# Variants of a minibinder against an actinomycete aminoglycoside phosphotransferase

Target, an aminoglycoside phosphotransferase from Actinomycetes (possibly a single domain): MHPQLALALEPVLRDLRATGGPLPRVVPSDWPGDGGVAGAMLWHSDGSGSGISVVLDRPAAEQVAHVTDVVHDWVVEELWGTAPTNWPPCPGHPESHPLEVRRSGDAVEWVCPADGTAVRRVGDLG

Starting binder, 64 residues: MSERERIFRAAGRIILEETLAEGRANGRIEDEIRWHFAMRLRRFARENGLDEDLDAVAALAFPR

The predicted pose of the binder on its target:
């Protein structure tokens, strides 16, 4: 795996491990080949999957925010058929919607989408 | 209405219908289904270079 993609993945994977969320099977890929992007596949338990990538040499917060957003979409879709989709649980709305990722400068945070309240930095759920 | 708006609205209706059908079949509460639809619509917009609009997503997910 390209080190920039691995570094961008680490915060959200740490949050998943800390909270017992589903972990994607991450398979590094030559897709999209060379030319300033590093990629992998995120595989679901049913054998379907989706791509994830980073544009190389961009600010770390940009890469982390993008990768977290893609992994979060993957997690919610993995849960959709079999379990509640409220990962990460929103403290104010634990039965309704998950937190979502937002970037604020160099910070990447889990926020409540209903009221914009920042709850934790991505990587700090545990 | 622009071509981008027309595509976004057409995709939004399809995504909403599918998400409602799936969520109801799986016994999800309506609020969970609506927020899941909002996430799917934002992902569609991002993947296709369409503008993301919180008010448009809210209006489709939570009609008045």
């Amino acid at each position: 795996m390209h080190p920039q993609l691995a570094l961008a993945l680490e915060p959200v994977l740490r949050d998943l491990r800390a909270t017992g969320g589903p972990l994607p099977r991450v398979v590094p890929s030559d897709w999209p080949g060379d030319g300033g992007v590093a990629g992998a596949m995120l595989w679901h338990s049913d054998g379907s999957g989706s791509g994830i990538s980073v544009v190389l040499d961009r600010p770390a917060a940009e890469q982390v925010a993008h990768v977290t957003d893609v992994v979060h979409d993957w997690v919610v879709e993995e849960l959709w058929g079999t379990a509640p989709t409220n990962w990460p649980p929103c403290p104010g709305h634990p039965e309704s919607h998950p937190l979502e990722v937002r970037r604020s400068g160099d910070a990447v945070e889990w926020v409540c989408p209903a009221d914009g309240t920042a709850v934790r930095r991505v990587g700090d759920l545990g | 209405m622009s071509e981008r708006e027309r595509i976004f609205r057409a995709a939004g209706r399809i995504i909403l219908e599918e998400t409602l059908a799936e969520g109801r079949a799986n016994g999800r509460i309506e609020d969970e289904i609506r927020w899941h639809f909002a996430m799917r619509l934002r992902r569609f917009a991002r993947e296709n270079g369409l503008d993301e609009d919180l008010d448009a997503v809210a209006a489709l997910a939570f009609p008045r």

The target site comprises an acidic helix bearing Asp69, Asp73 and Glu77, the adjoining loop from Trp80 onward, and a neighbouring surface around Ser96, Glu100 and Pro113. Binder helix 2 lies against the acidic helix, while helix 1 and the connecting loop meet target Trp80.

All structures and binding effects here are computed, and however plausible, none has been measured. Each variant is compared with its parent, the best design up to that point. Mutated residues always belong to the binder, and their contact partners to the target.

## Glu22 to Asp and Ile33 to Glu

In this binder, Glu22 to Asp with Ile33 to Glu is predicted to reduce binding. In the parent, Glu22 in helix 1 and Ile33 in helix 2 both rest against target Trp80, and Glu22 also hydrogen-bonds to it. The variant cannot be placed reliably, but shortening one side chain and charging the other may disrupt the indole's surroundings.

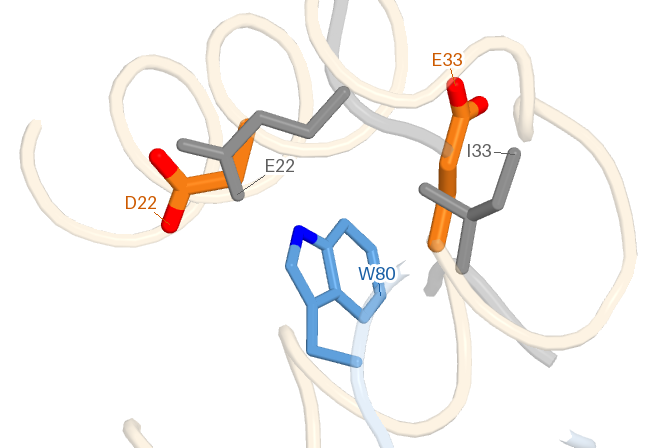
Glu22 to Asp and Ile33 to Glu beside target Trp80, with old side chains gray, new ones orange and target residues blue. Only one of the repeated predictions is pictured each time, with dashes for its possible hydrogen bonds; the text goes by what most predictions agree on, which may be fewer bonds.

## Arg40 to Val

After mutation of Arg40 to Val, the binder is expected to bind more loosely. Arg40, in helix 2, forms a salt bridge with target Glu77. Valine has neither the charge nor the reach to replace it, which may explain why no dependable pose emerges.

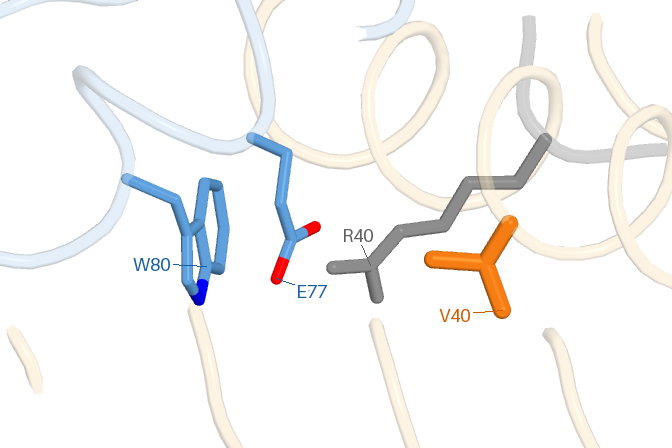
Arg40 to Val, with target Glu77 and Trp80.

## Glu22 to Tyr and Gly23 to Ile

With Glu22 changed to Tyr and Gly23 to Ile, the binder is predicted to bind less strongly. Glu22 hydrogen-bonds to target Trp80, which Gly23 only grazes. Two bulky groups on helix 1 could crowd the ring, although the variant's geometry is uncertain.

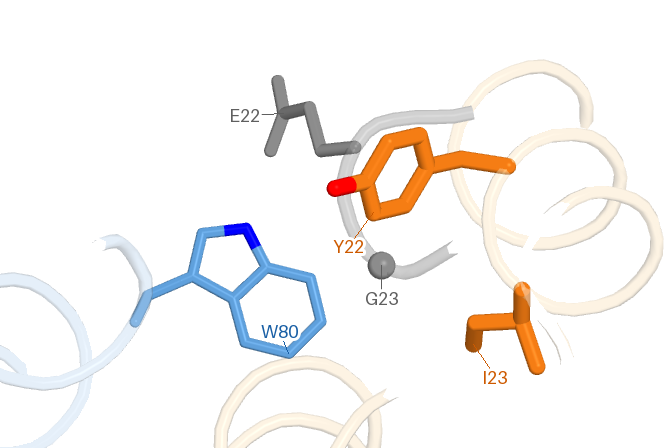
Glu22 to Tyr and Gly23 to Ile, overlaid on the parent pose at target Trp80.

## Glu32 to Asp

Glu32 to Asp reduces computed binding. Glu32, early in helix 2, hydrogen-bonds to the backbone and side chain of target Thr85. The new contacts are unresolved, but aspartate holds its negative charge closer to the helix, where it may be poorly accommodated.

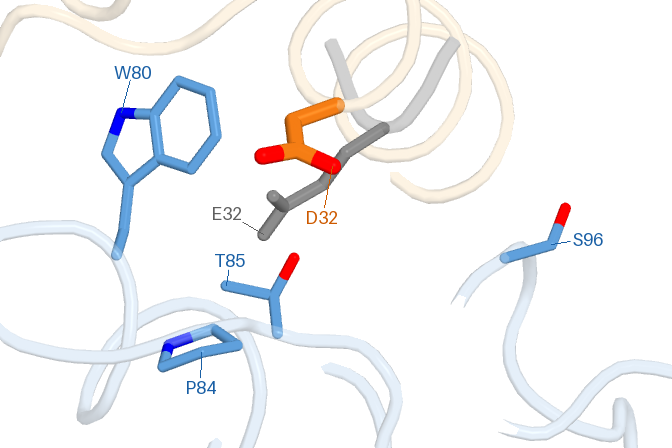
Glu32 to Asp, with target Trp80, Pro84, Thr85 and Ser96.

## Gly23 to Ala and Arg28 to Pro

After Gly23 to Ala and Arg28 to Pro, modelled binding is looser. Gly23 makes little contact, whereas loop residue Arg28 hydrogen-bonds to the target backbone at Leu79, Trp80 and Ala83. Proline cannot donate such bonds and restricts the loop, but the pose is uncertain and either mutation may contribute.

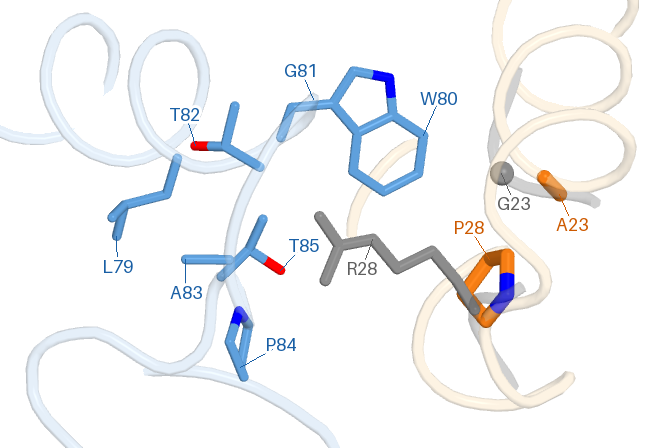
Gly23 to Ala and Arg28 to Pro, overlaid on the parent pose along target Leu79 through Thr85.

## Asp31 to Asn and Arg42 to Tyr

If Asp31 is mutated to Asn and Arg42 to Tyr, the binder is expected to bind less strongly. On helix 2, Asp31 hydrogen-bonds to target Ser96, and Arg42 just reaches Glu100. No reliable complex results, and the loss of either charge could be responsible.

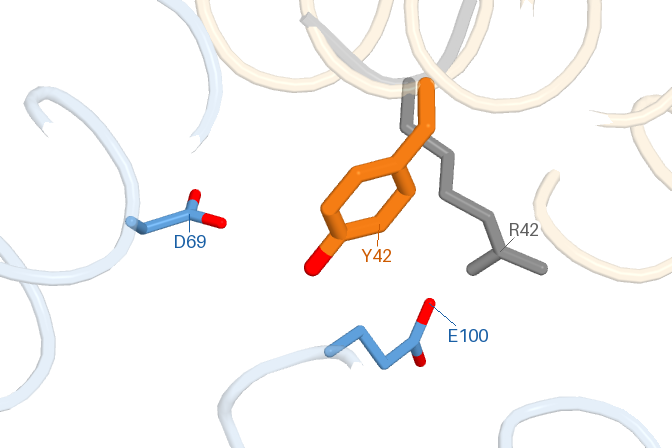
Arg42 to Tyr, overlaid on the parent pose near target Asp69 and Glu100.

## Arg28 to Tyr

In this binder, Arg28 to Tyr greatly boosts predicted binding. Tyrosine retains hydrogen bonds to the target backbone at Leu79 and Ala83 and exchanges the one at Trp80 for Gly81. Its packing extends beyond Trp80 and Ala83 to Gly81 and Thr85, and binder Asn26 now also meets Gly81. A flat ring with a polar tip appears to suit this target loop. This variant replaces the starting design as the parent.

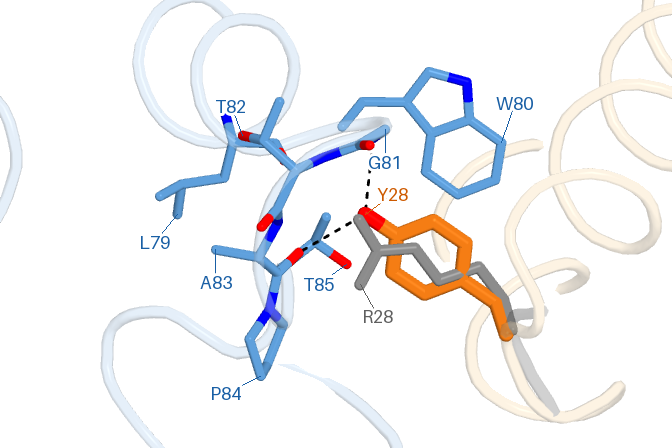
Arg28 to Tyr, with target Leu79 through Thr85.

## Tyr28 to Arg and Glu32 to Asn

After Tyr28 to Arg and Glu32 to Asn, the binder is predicted to bind tighter. The restored arginine gives up tyrosine's Gly81 contacts and bonds to the target backbone at Leu79, Ala83 and Thr85. Where Glu32 engaged Thr85, Asn32 hydrogen-bonds to Asn86 and lies against Ser96, pairing backbone to backbone. Binder Asn26 gains a bond to the Trp80 backbone, while binder Asp31 loses its bond to Ser96.

This variant becomes the parent. It differs from the start only by Glu32 to Asn, which therefore accounts for the gain over that design. Since the similarly sized aspartate fares poorly, the neutral amide probably matters more than the shortening.

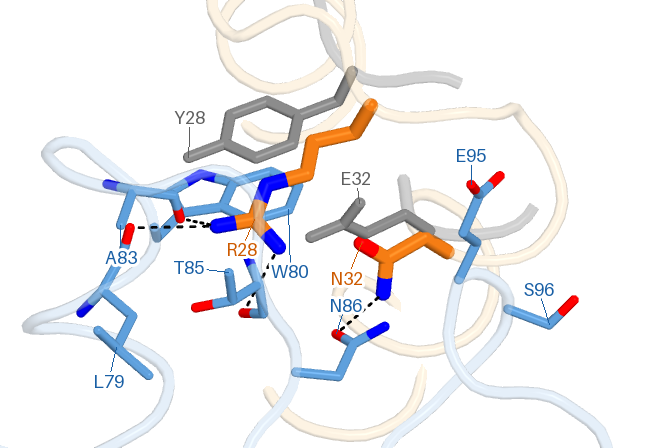
Tyr28 to Arg and Glu32 to Asn, with target Trp80, Thr85, Asn86 and Ser96.

## Ala58 to Arg

With Ala58 changed to Arg, the binder is expected to bind less strongly. Ala58, in helix 3, has no persistent target contact, and arginine merely brushes Pro113 and Ala114. Hydrogen bonds elsewhere are both gained and lost, so the contacts offer no clear explanation.

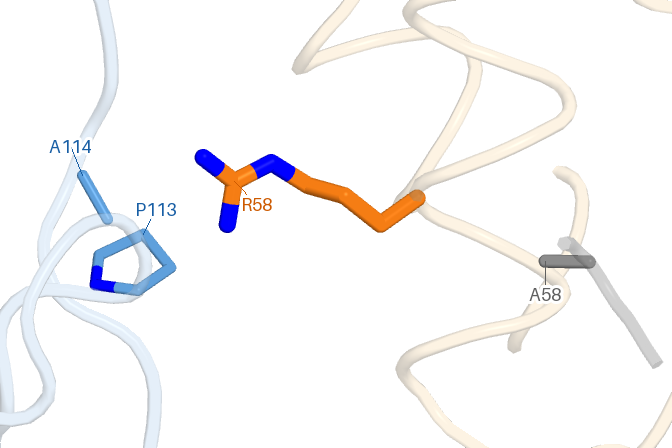
Ala58 to Arg near target Pro113 and Ala114, with the parent overlaid on the new pose.

## Asn26 to Gln

Asn26 to Gln leaves predicted binding essentially unaltered. At the end of helix 1, the longer amide shifts its hydrogen bond from the backbone of target Trp80 to that of Gly81 and packs against both. Binder Arg28 loses bonds to Leu79 and Thr85, perhaps offsetting this. The parent is retained.

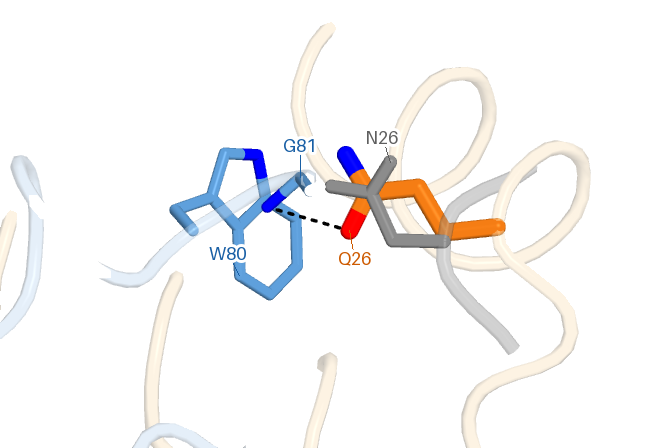
Asn26 to Gln, with target Trp80 and Gly81.

## Asn26 to Gln and His36 to Val

After Asn26 to Gln and His36 to Val, computed binding is looser. Gln26 again meets target Trp80 and Gly81. His36, in helix 2, contacts Val76 and Trp80 and hydrogen-bonds to Glu77, whereas valine keeps only Trp80. Because Gln26 alone changes little, the lost histidine contacts are the probable cause.

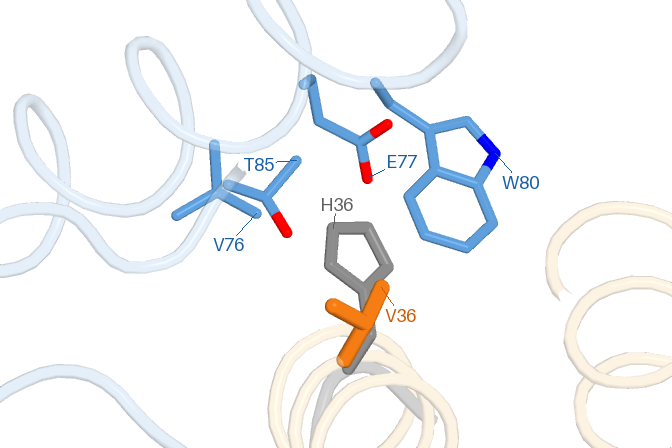
His36 to Val, with target Val76, Glu77, Trp80 and Thr85.

## Arg42 to Met

If Arg42 is mutated to Met, the binder is predicted to bind far less strongly. In the current parent, Arg42 forms a salt bridge with target Glu100. Methionine is long but uncharged and yields no trustworthy pose, suggesting that the charge matters.

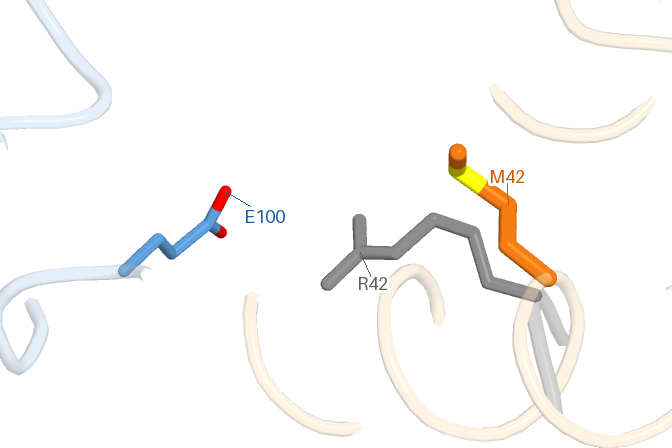
Arg42 to Met, overlaid on the parent pose at target Glu100.

## Asn32 to Asp and Trp35 to Gln

Together, Asn32 to Asp and Trp35 to Gln sharply reduce modelled binding. Asn32 engages target Asn86 and Ser96. Trp35, in helix 2, spans His72, Val76, His97, Pro98 and Glu100, hydrogen-bonding to the last. The variant's placement is unresolved, and both the added charge and the lost ring could contribute.

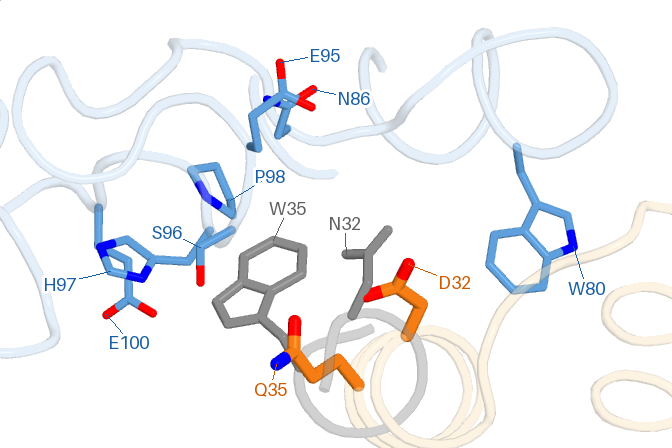
Asn32 to Asp and Trp35 to Gln, with target Asn86, Ser96, His97, Pro98 and Glu100.

## Asn32 to Phe and Arg43 to Glu

After Asn32 to Phe and Arg43 to Glu, the binder is expected to bind much more loosely. Phe32 keeps the backbone bond to target Ser96 and packs against Trp80, Asn86 and Pro98, but loses the Asn86 hydrogen bond. Further along helix 2, the Arg43 salt bridge to Glu77 gives way to a carboxylate near Asp73. Repulsion is a plausible cause, though it is not isolated here.

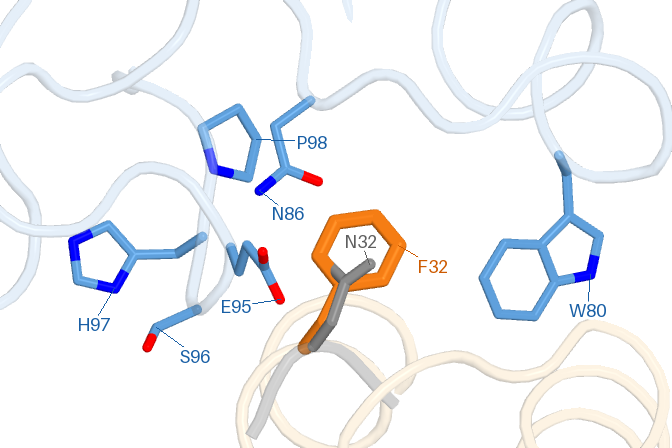
Asn32 to Phe, with target Trp80, Asn86, Ser96 and Pro98.

## Asp31 to Asn and Arg42 to Gln

With Asp31 changed to Asn and Arg42 to Gln, predicted binding is far weaker. In the parent, Asp31 rests on target Ser96 and Arg42 pairs with Glu100. The variant lacks a reliable pose, and by analogy with Met42, losing the salt bridge may suffice to explain the decline.

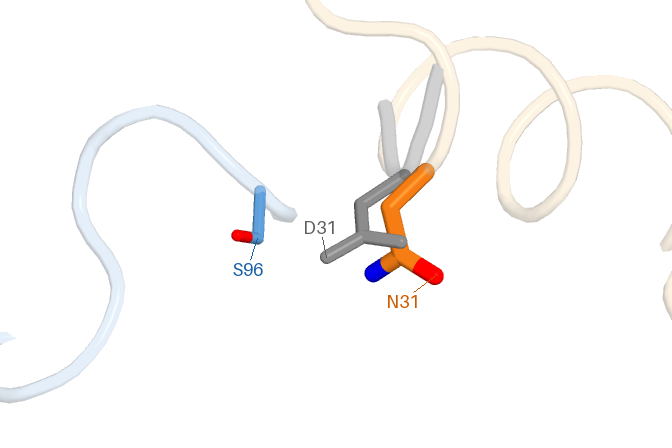
Asp31 to Asn, overlaid on the parent pose at target Ser96.

## Trp35 to Thr

In this binder, Trp35 to Thr greatly reduces computed binding. No clear pose emerges, but a small, branched side chain probably cannot fill the space that the indole occupies between target Val76 and His97.

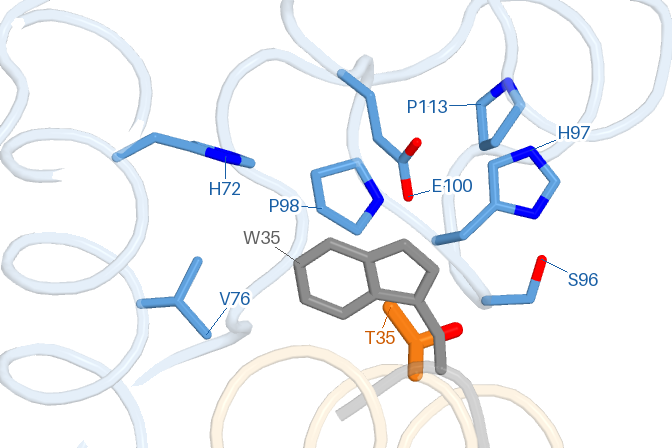
Trp35 to Thr, with target His72, Val76, His97, Pro98 and Glu100.

## Thr19 to Phe and Trp35 to Val

After Thr19 to Phe and Trp35 to Val, the binder is predicted to bind much more loosely. Thr19, in helix 1, touches target Trp80, which phenylalanine might crowd. Valine, like threonine, presumably cannot reproduce the broad packing of Trp35. The new geometry is uncertain, and the two effects cannot be separated.

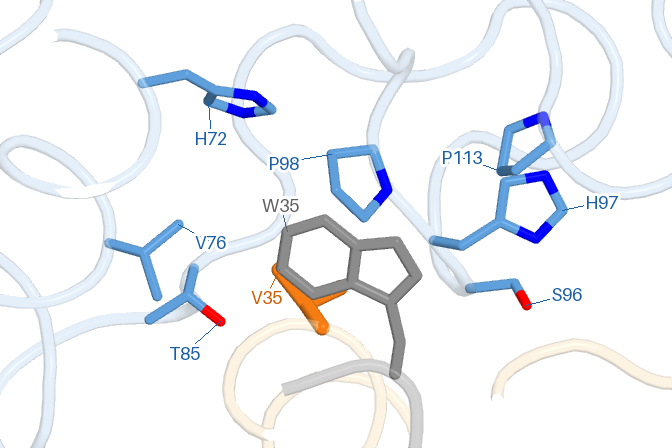
Trp35 to Val, with target His72, Val76, His97 and Pro98.

## Asn26 to Phe and Arg43 to Tyr

If Asn26 is mutated to Phe and Arg43 to Tyr, the binder is expected to bind less strongly. Phe26 lies against target Trp80 and Gly81 without the amide's hydrogen bond. Tyr43 forfeits the Glu77 salt bridge and only skims Asp73. The rings apparently fail to compensate for these polar contacts.

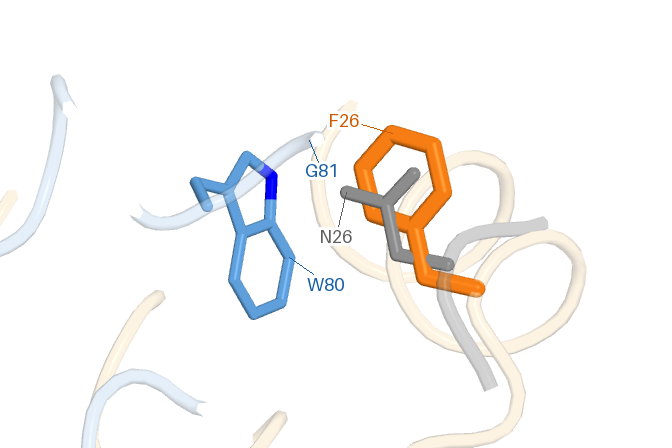
Asn26 to Phe, with target Trp80 and Gly81.

## Asn26 to Gln and Ala58 to Arg

Together, Asn26 to Gln and Ala58 to Arg boost predicted binding. Gln26 again trades a backbone bond at target Trp80 for one at Gly81 and packs against both, while Arg58 adds only a glancing contact with Pro113 and Ala114. Separately, these mutations are neutral and unfavourable, respectively, and the contacts do not explain their joint benefit. Both are kept.

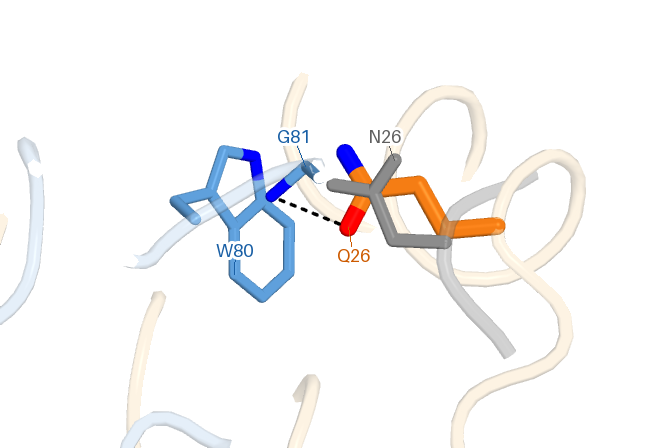
Asn26 to Gln in the double variant, with target Trp80 and Gly81.

## Final design

The best design overall: MSERERIFRAAGRIILEETLAEGRAQGRIEDNIRWHFAMRLRRFARENGLDEDLDAVRALAFPR

It carries Asn26 to Gln, Glu32 to Asn and Ala58 to Arg. Its interface is modelled with confidence, and its predicted binding is far stronger than that of the start.

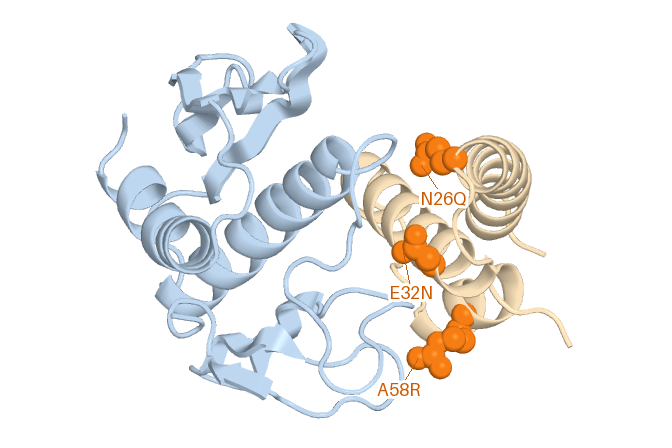
The final complex, with the target pale blue, the binder pale orange and the mutated side chains as orange spheres.

## What the target wants from a binder

The predictions favour a positively charged helix facing the target's acids. Binder Arg40 and Arg43 pair with Glu77, Arg42 with Asp69 and Glu100, and Arg46, which is not varied, with Asp69 and Asp73. On the same helix they favour the large ring of Trp35 near target His97, His36 for combined packing and hydrogen bonding, and a neutral amide at position 32.

Target Trp80 is enclosed by binder Thr19, Glu22, Gln26, Arg28, Ile33 and His36. Position 28 suits a long side chain that donates hydrogen bonds to the target backbone: tyrosine outranks arginine alongside Glu32 but is untested with Asn32. Gln26 and Arg58 are favoured only together.

The predictions argue against neutralising or reversing the helix 2 arginines, shrinking Trp35 or His36, or placing an acid at position 32. With less certainty, because the mutations come in pairs, they also disfavour proline at 28, an acid at 33 and added bulk at 22 and 23.